The target is the ferrous iron transporter FeoA-like domain-containing protein from Bacillota.

Target sequence: MSLSEIQIGQEATVRKIDLNLQTMHRLRALGMLEGTKVKVIQKKKNGTLVINLRGTRFALGKQISQNIEVSV

Starting nanobody, numbered sequentially along the chain: DVQLVESGGGLVQAGGSLRVSCAASGRTDSIVLTGWFRQAPGKEREFVAAIVLYDGRTYYADSVKGRFTISRDSAKNTVYLQMNSLKPEDTAVYYCAADEIYIRSLASRPSAYDYWGQGTQVTVSS

Modelled complex:
Amino acid sequence: MSLSEIQIGQEATVRKIDLNLQTMHRLRALGMLEGTKVKVIQKKKNGTLVINLRGTRFALGKQISQNIEVSV
Amino acid sequence: DVQLVESGGGLVQAGGSLRVSCAASGRTDSIVLTGWFRQAPGKEREFVAAIVLYDGRTYYADSVKGRFTISRDSAKNTVYLQMNSLKPEDTAVYYCAADEIYIRSLASRPSAYDYWGQGTQVTVSS
Repeated sequence: MSLSEIQIGQEATVRKIDLNLQTMHRLRALGMLEGTKVKVIQKKKNGTLVINLRGTRFALGKQISQNIEVSV
Repeated sequence: DVQLVESGGGLVQAGGSLRVSCAASGRTDSIVLTGWFRQAPGKEREFVAAIVLYDGRTYYADSVKGRFTISRDSAKNTVYLQMNSLKPEDTAVYYCAADEIYIRSLASRPSAYDYWGQGTQVTVSS
């Protein structure tokens, strides 16, 4: 399932980042790796997702959040 | 993909005002952060201002606070930089930049932005 489908307040585990190499490398450098746990903090109507990863809050655009595969 | 086109640069006397625009096209609904940077000849590109598109939050470099205002028109996918009380040291090429990831601590860094315009020249005469 994609990260965009996770409910607010739920935690999910990253399984695959299915994005272009530049974006994937940036996310990995920010600490988003396979097996990393993330928590959804906010969902905006325009598809923007706010998550918590290792204590840091990220806002991710729609195309990014829809292409991160996760498990709960 | 995302394309950014700056416009509105020009020559202005010190103390004057100018508004530059950044029009976005393509996958604009995935953009969460838009910023303005500037680069004078022989200098590194420096942060000017940024706006977080999902909540409207803004950030400014200390050198421009109180003089510059970043704003947006979401209907036109356009971000503006209103520059008032211009000084000769504001002379630079102004670049619009955008990104699909926002982290507050990194928003002033050029490396946090994947998409860049080609720039618009602003020249402030003394």

All structures and effects on binding described here are computed rather than measured, and may be mistaken.

The first trial makes I103→L/R104→G in the binder's CDR3, and predicted affinity falls steeply. I103 lies against target L30 and F58, whereas leucine keeps only F58. Neither residue at 104 has a steady contact. Poorer packing or a loop loosened by glycine could be responsible. The starting design remains the reference, the best design so far, on which each new trial is built.

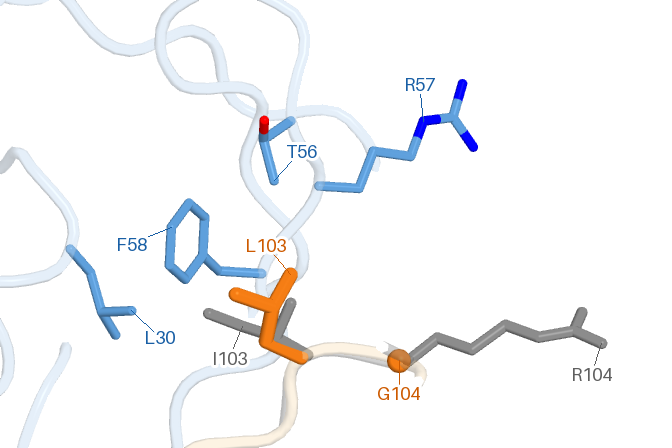
I103→L/R104→G beside target L30, T56, R57 and F58, with old side chains gray, new ones orange and target residues blue. Here and below, any dashes link polar atoms that lie close in one sampled model; the discussion ignores those that don't recur across predictions.

With D99→G/I101→T/S111→R, predicted affinity decreases sharply. Glycine removes the salt bridge from binder D99 to target R26. I101 rests among target L27, L60 and I64, a hydrophobic patch that the smaller, polar threonine only grazes. A new backbone hydrogen bond from R111 to target R26 apparently cannot offset these losses.

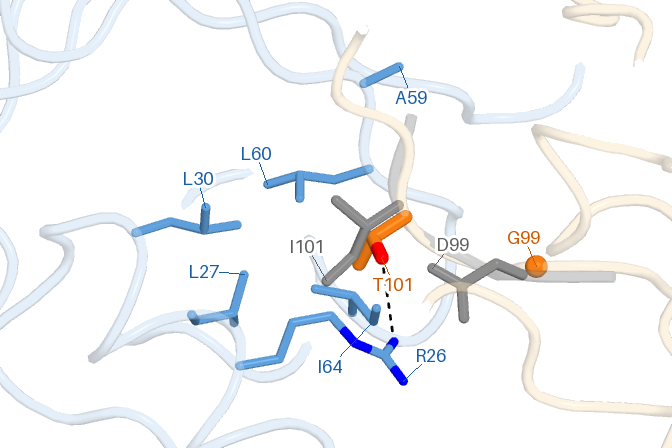
I101→T and D99→G with target R26, L27, L60 and I64.

The pair Y102→S/D114→Q is predicted to be deleterious. Serine preserves the main-chain hydrogen bond to target A59 but lacks the tyrosine's packing there. Glutamine at 114 still touches target Q22, but gives up the aspartate's hydrogen bond to it and the salt bridge to target R26. Either edit could carry the cost.

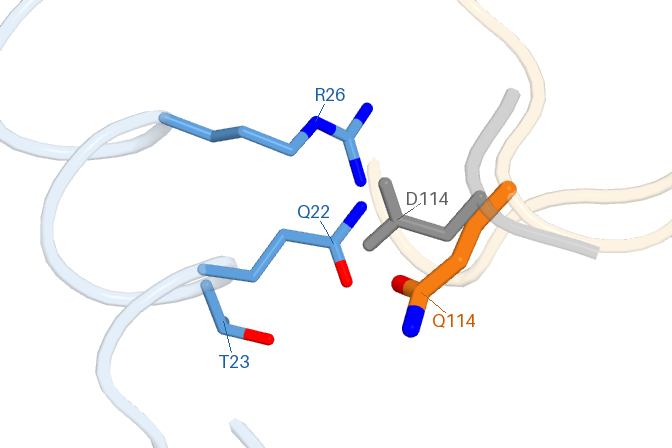
D114→Q near target Q22, T23 and R26.

A112→G, made alone, raises predicted affinity and gives a new reference. The backbone hydrogen bond from this CDR3 position to target R26 persists, and binder I103 gains contact with target T56. Removing the methyl group may let the loop settle more comfortably against the target.

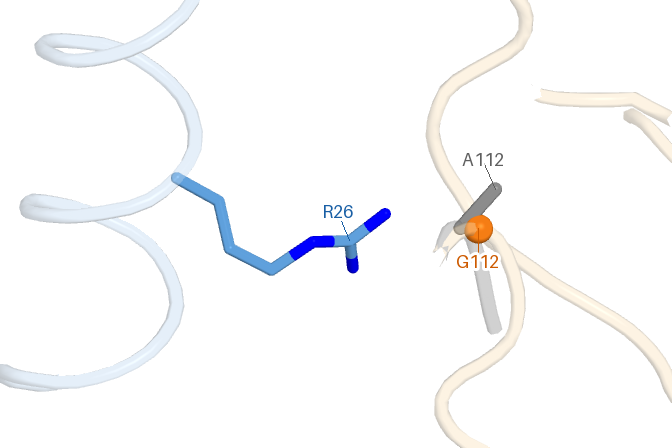
A112→G beside target R26.

Next comes I103→L/D114→Q, for which predicted affinity increases, and both edits join the reference. Leucine keeps target F58 but loses L30 and T56. Glutamine hydrogen-bonds to target Q22 and lies against it, without the salt bridge to R26. These changes are mostly losses and do not explain the gain. Both edits appeared earlier in unfavorable pairs, so their partners or the G112 background seem to matter.

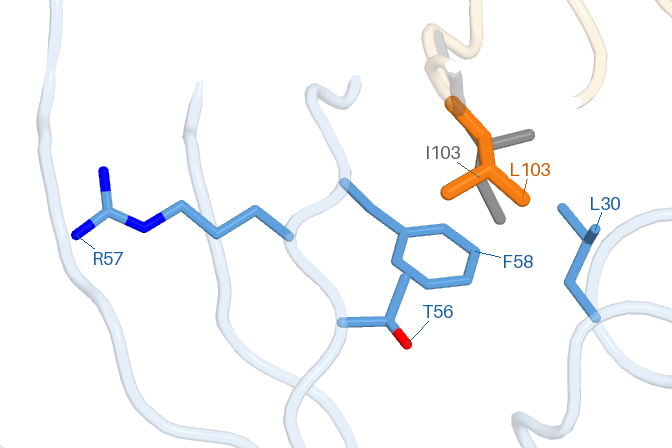
I103→L with target L30, T56, R57 and F58.

E100→Y/R104→P/L106→D brings a large decrease in predicted affinity. Tyrosine retains the main-chain bond to target G61 and adds Q63 to its contact with I64, but binder I101 loses its own hold on I64. Proline only brushes target R57. Aspartate gives up the light contact of L106 with target L30, and its charge may be unwelcome near that nonpolar side chain.

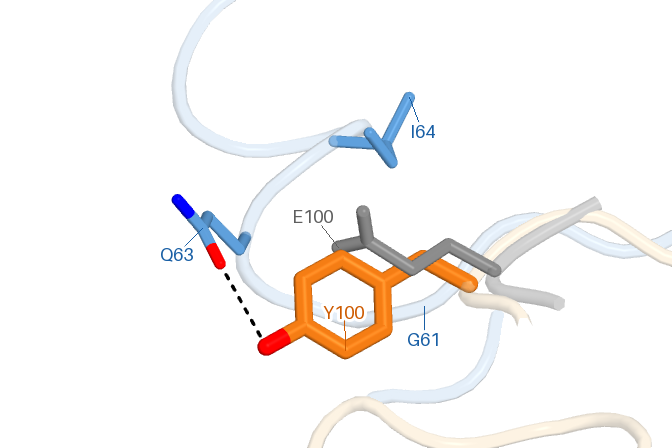
E100→Y beside target G61, Q63 and I64.

For S30→D/R104→P, predicted affinity falls. Binder S30, in CDR1, touches target G61 and hydrogen-bonds to the backbone of K62 and Q63, while aspartate engages only Q63. P104 again makes only a glancing contact with target R57, and binder Q114 loses its hydrogen bond to target Q22. The thinner hydrogen bonding may account for the decline.

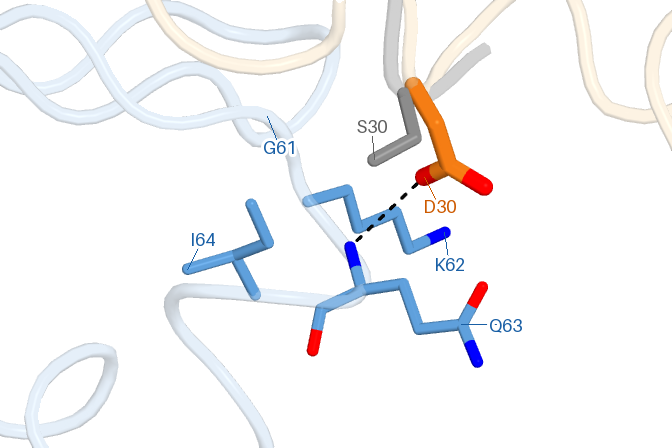
S30→D next to target G61, K62, Q63 and I64.

The combination D29→N/E100→F/Y102→I is predicted to be strongly deleterious. In the reference, binder D29 forms a salt bridge with target K62, while E100 and Y102 pair their backbones with target G61 and A59. The variant cannot be placed reliably on the target, so its contacts are unknown and no single edit can be blamed.

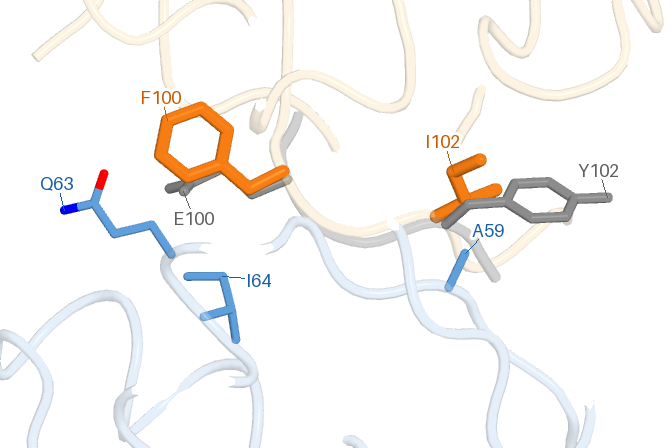
E100→F and Y102→I with target A59, Q63 and I64.

With S30→D/L103→A/R104→P, predicted affinity rises, and this design becomes the reference. Alanine touches target L30 as well as F58, and proline now sits against target T56 and F58. D30 hydrogen-bonds to the backbone of target K62 and Q63, although the salt bridge from binder D29 is lost. Only L103→A separates this design from the unfavorable S30→D/R104→P pair, so alanine makes the difference in this setting. Its small side chain plausibly lets the loop approach closely enough for the proline ring to reach the surface.

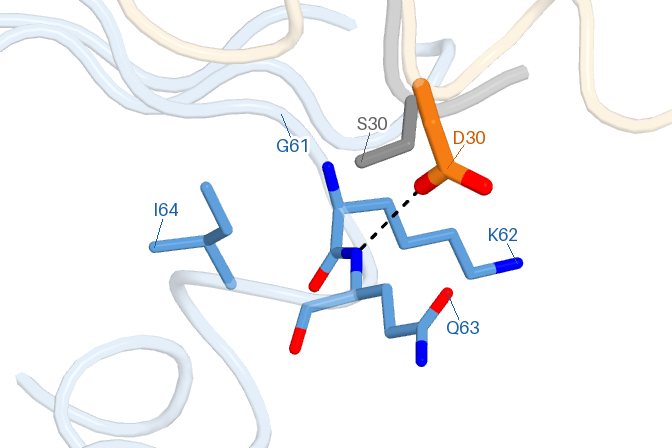
S30→D alongside the target segment from G61 to I64.

The single edit D99→Y makes predicted affinity fall markedly. Tyrosine lies against target R26 but cannot replace the salt bridge. That arginine also loses its contact with binder I101, and its backbone hydrogen bond shifts from binder G112 to S111. The carboxylate probably both balances the arginine's charge and positions it for these neighbors.

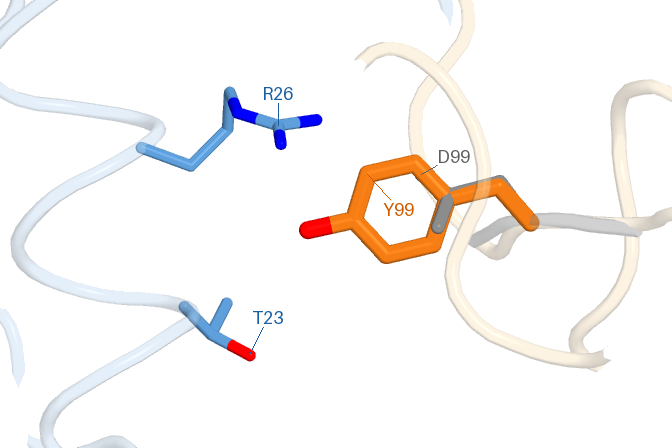
D99→Y near target T23 and R26.

Under R27→T/Y54→I/D99→Q, predicted affinity decreases greatly. Threonine loses the hydrogen bond from binder R27 to target Q63. In CDR2, the broad ring of Y54 covers target K44, V50 and A59, whereas isoleucine meets only T48. Neutral Q99 scarcely reaches target R26, which fits a need for negative charge there, although all three loops are altered at once.

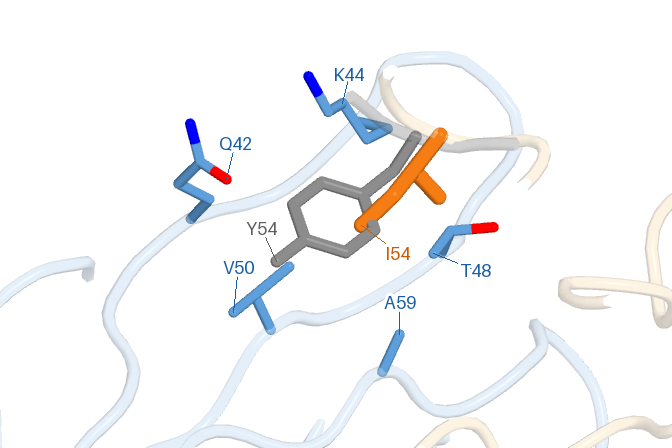
Y54→I with target Q42, K44, T48, V50 and A59.

V32→T/D99→I/Y102→W is predicted to be highly deleterious, and no dependable bound arrangement emerges. The edits add polarity where binder V32 meets target T48 and A59, remove the charge facing target R26, and enlarge the ring over A59. Losing D99 may be sufficient, but this trial cannot separate the effects.

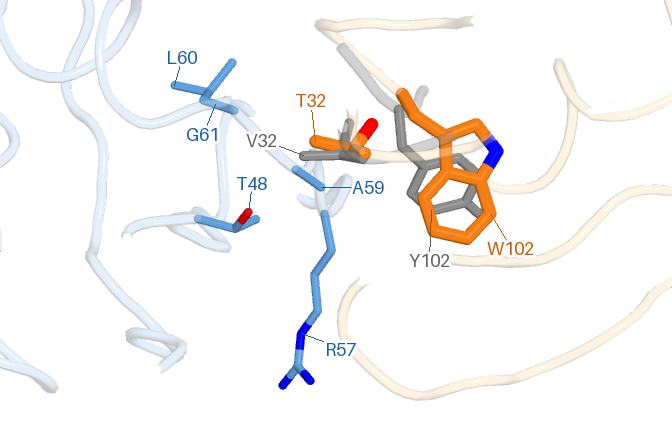
V32→T and Y102→W among target T48, R57, A59, L60 and G61.

When V32→F/Y54→W/Q114→E is introduced, predicted affinity falls far below that of the reference. The variant's position on the target is uncertain. Binder V32 and Y54 already fit against the target's strands, so larger side chains might crowd that surface. Q114 only skims target Q22, T23 and R26, and the glutamate's contribution is unclear.

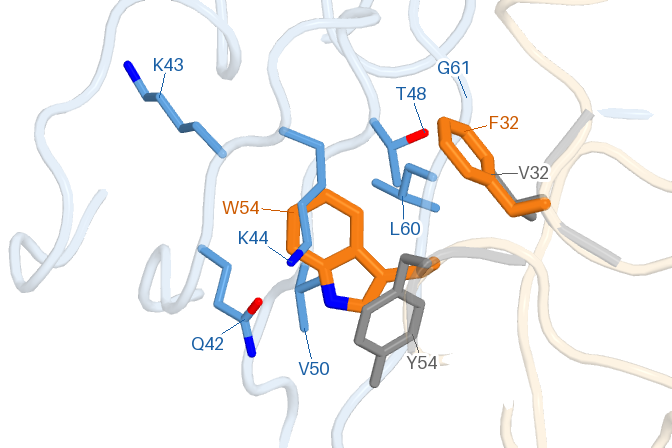
Y54→W and V32→F, laid onto the earlier design's pose, near target K44, T48 and V50.

D30→G/A103→G/G112→A leads to a steep decrease in predicted affinity. Glycine at 30 loses the hydrogen bonds to the backbone of target K62 and Q63. Glycine at 103 leaves target L30 and hardly meets F58. A112 keeps its backbone bond to target R26 but undoes an earlier favorable edit. The salt bridge from binder D29 to target K62 returns, evidently without compensating.

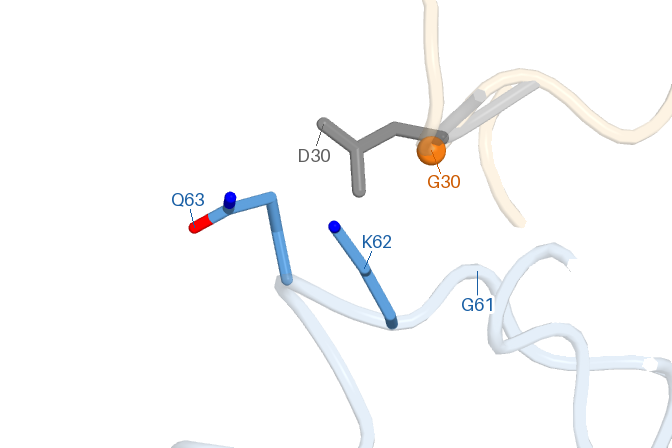
D30→G beside target G61, K62 and Q63.

For Y54→Q/Y102→D/G112→D, the predicted effect is strongly deleterious. Q54 makes a backbone hydrogen bond to target K44, and D102 and D112 keep the backbone bonds to target A59 and R26. The packing of both tyrosines disappears, however, which suggests that hydrogen bonds alone cannot stand in for covering the target's strands.

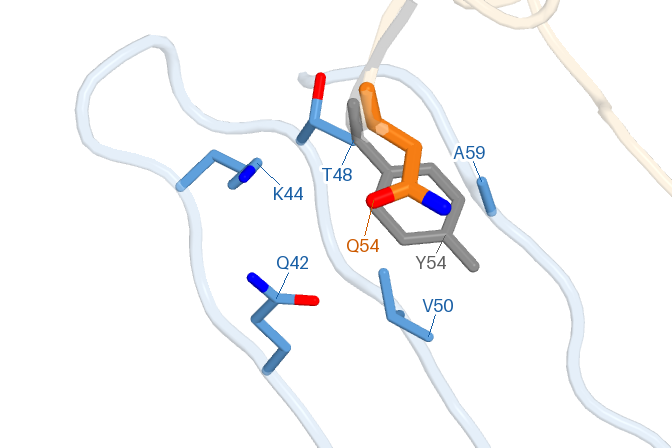
Y54→Q near target Q42, K44, T48, V50 and A59.

A103→I restores the starting residue, and predicted affinity falls sharply. Isoleucine touches target L30 and F58 just as alanine does, but binder I101 loses target R26 and binder P104 loses target T56. In this proline-containing loop, the extra bulk appears to hold the neighbors away from the surface.

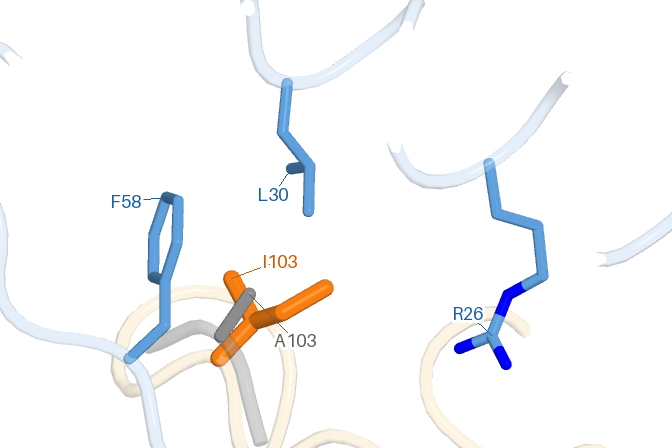
A103→I with target R26, L30 and F58.

On its own, I101→D is predicted to be severely deleterious. Isoleucine nestles among target R26, L27, L60 and I64, whereas the aspartate variant has no reliably modelled complex. Burying a carboxylate in this largely hydrophobic site is probably too costly, even with an arginine nearby.

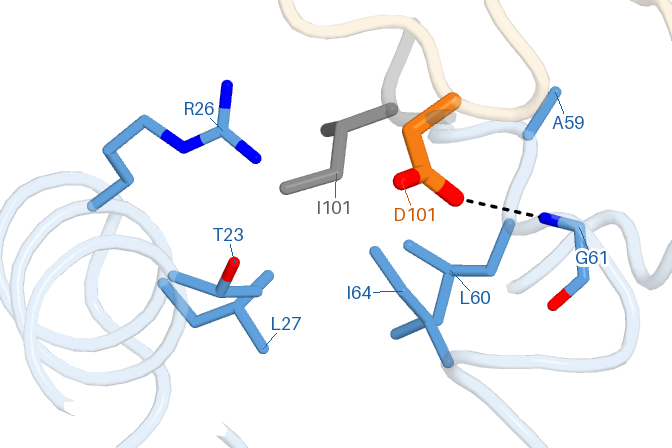
I101→D among target R26, L27, L60 and I64.

With D30→S/A103→I, predicted affinity decreases by a wide margin. Serine bonds to the backbone of target Q63 but no longer to that of K62. Isoleucine keeps target L30 and F58, while binder I101 loses target R26 and I64. Because A103→I is very unfavorable alone, the serine need not be at fault.

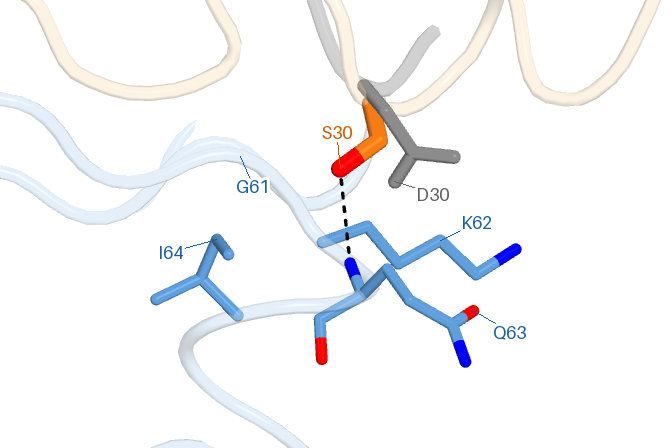
D30→S beside target G61, K62, Q63 and I64.

The best design overall is that of the ninth trial, which carries S30→D/I103→A/R104→P/A112→G/D114→Q relative to the start. Its predicted affinity is much higher than that of the starting nanobody, and its interface is modelled with confidence.

Final sequence: DVQLVESGGGLVQAGGSLRVSCAASGRTDDIVLTGWFRQAPGKEREFVAAIVLYDGRTYYADSVKGRFTISRDSAKNTVYLQMNSLKPEDTAVYYCAADEIYAPSLASRPSGYQYWGQGTQVTVSS

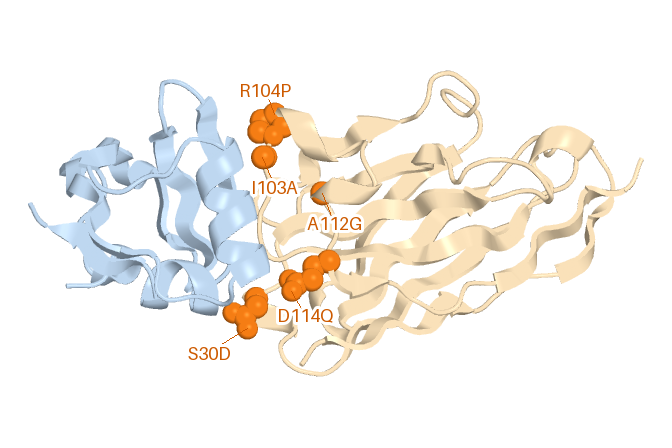
The whole final complex, with the target pale blue, the binder pale orange and the side chains that differ from the start as orange spheres.

Against this target, the predictions favor an interface carried mainly by CDR3. The clearest preferences, each supported by a single edit, are aspartate at binder 99 opposite target R26, a hydrophobic side chain at 101 against target L27, L60 and I64, and glycine over alanine at 112. With proline at 104, position 103 is best served by alanine, and together they cover target L30, T56 and F58. The backbones of binder 100 and 102 pair with target G61 and A59.

Combined edits give more tentative support to tyrosines at binder 54 and 102 and a compact valine at 32 over the target's strands, leucine at 106 beside target L30, and a hydrogen-bonding residue at binder 30 facing the backbone of target K62 and Q63. The salt bridges from binder 29 and 114 appear dispensable. The predictions disfavor removing the charge at 99, placing a polar or charged group at 101, stripping away the tyrosine rings, and putting a bulky side chain at 103 next to the proline.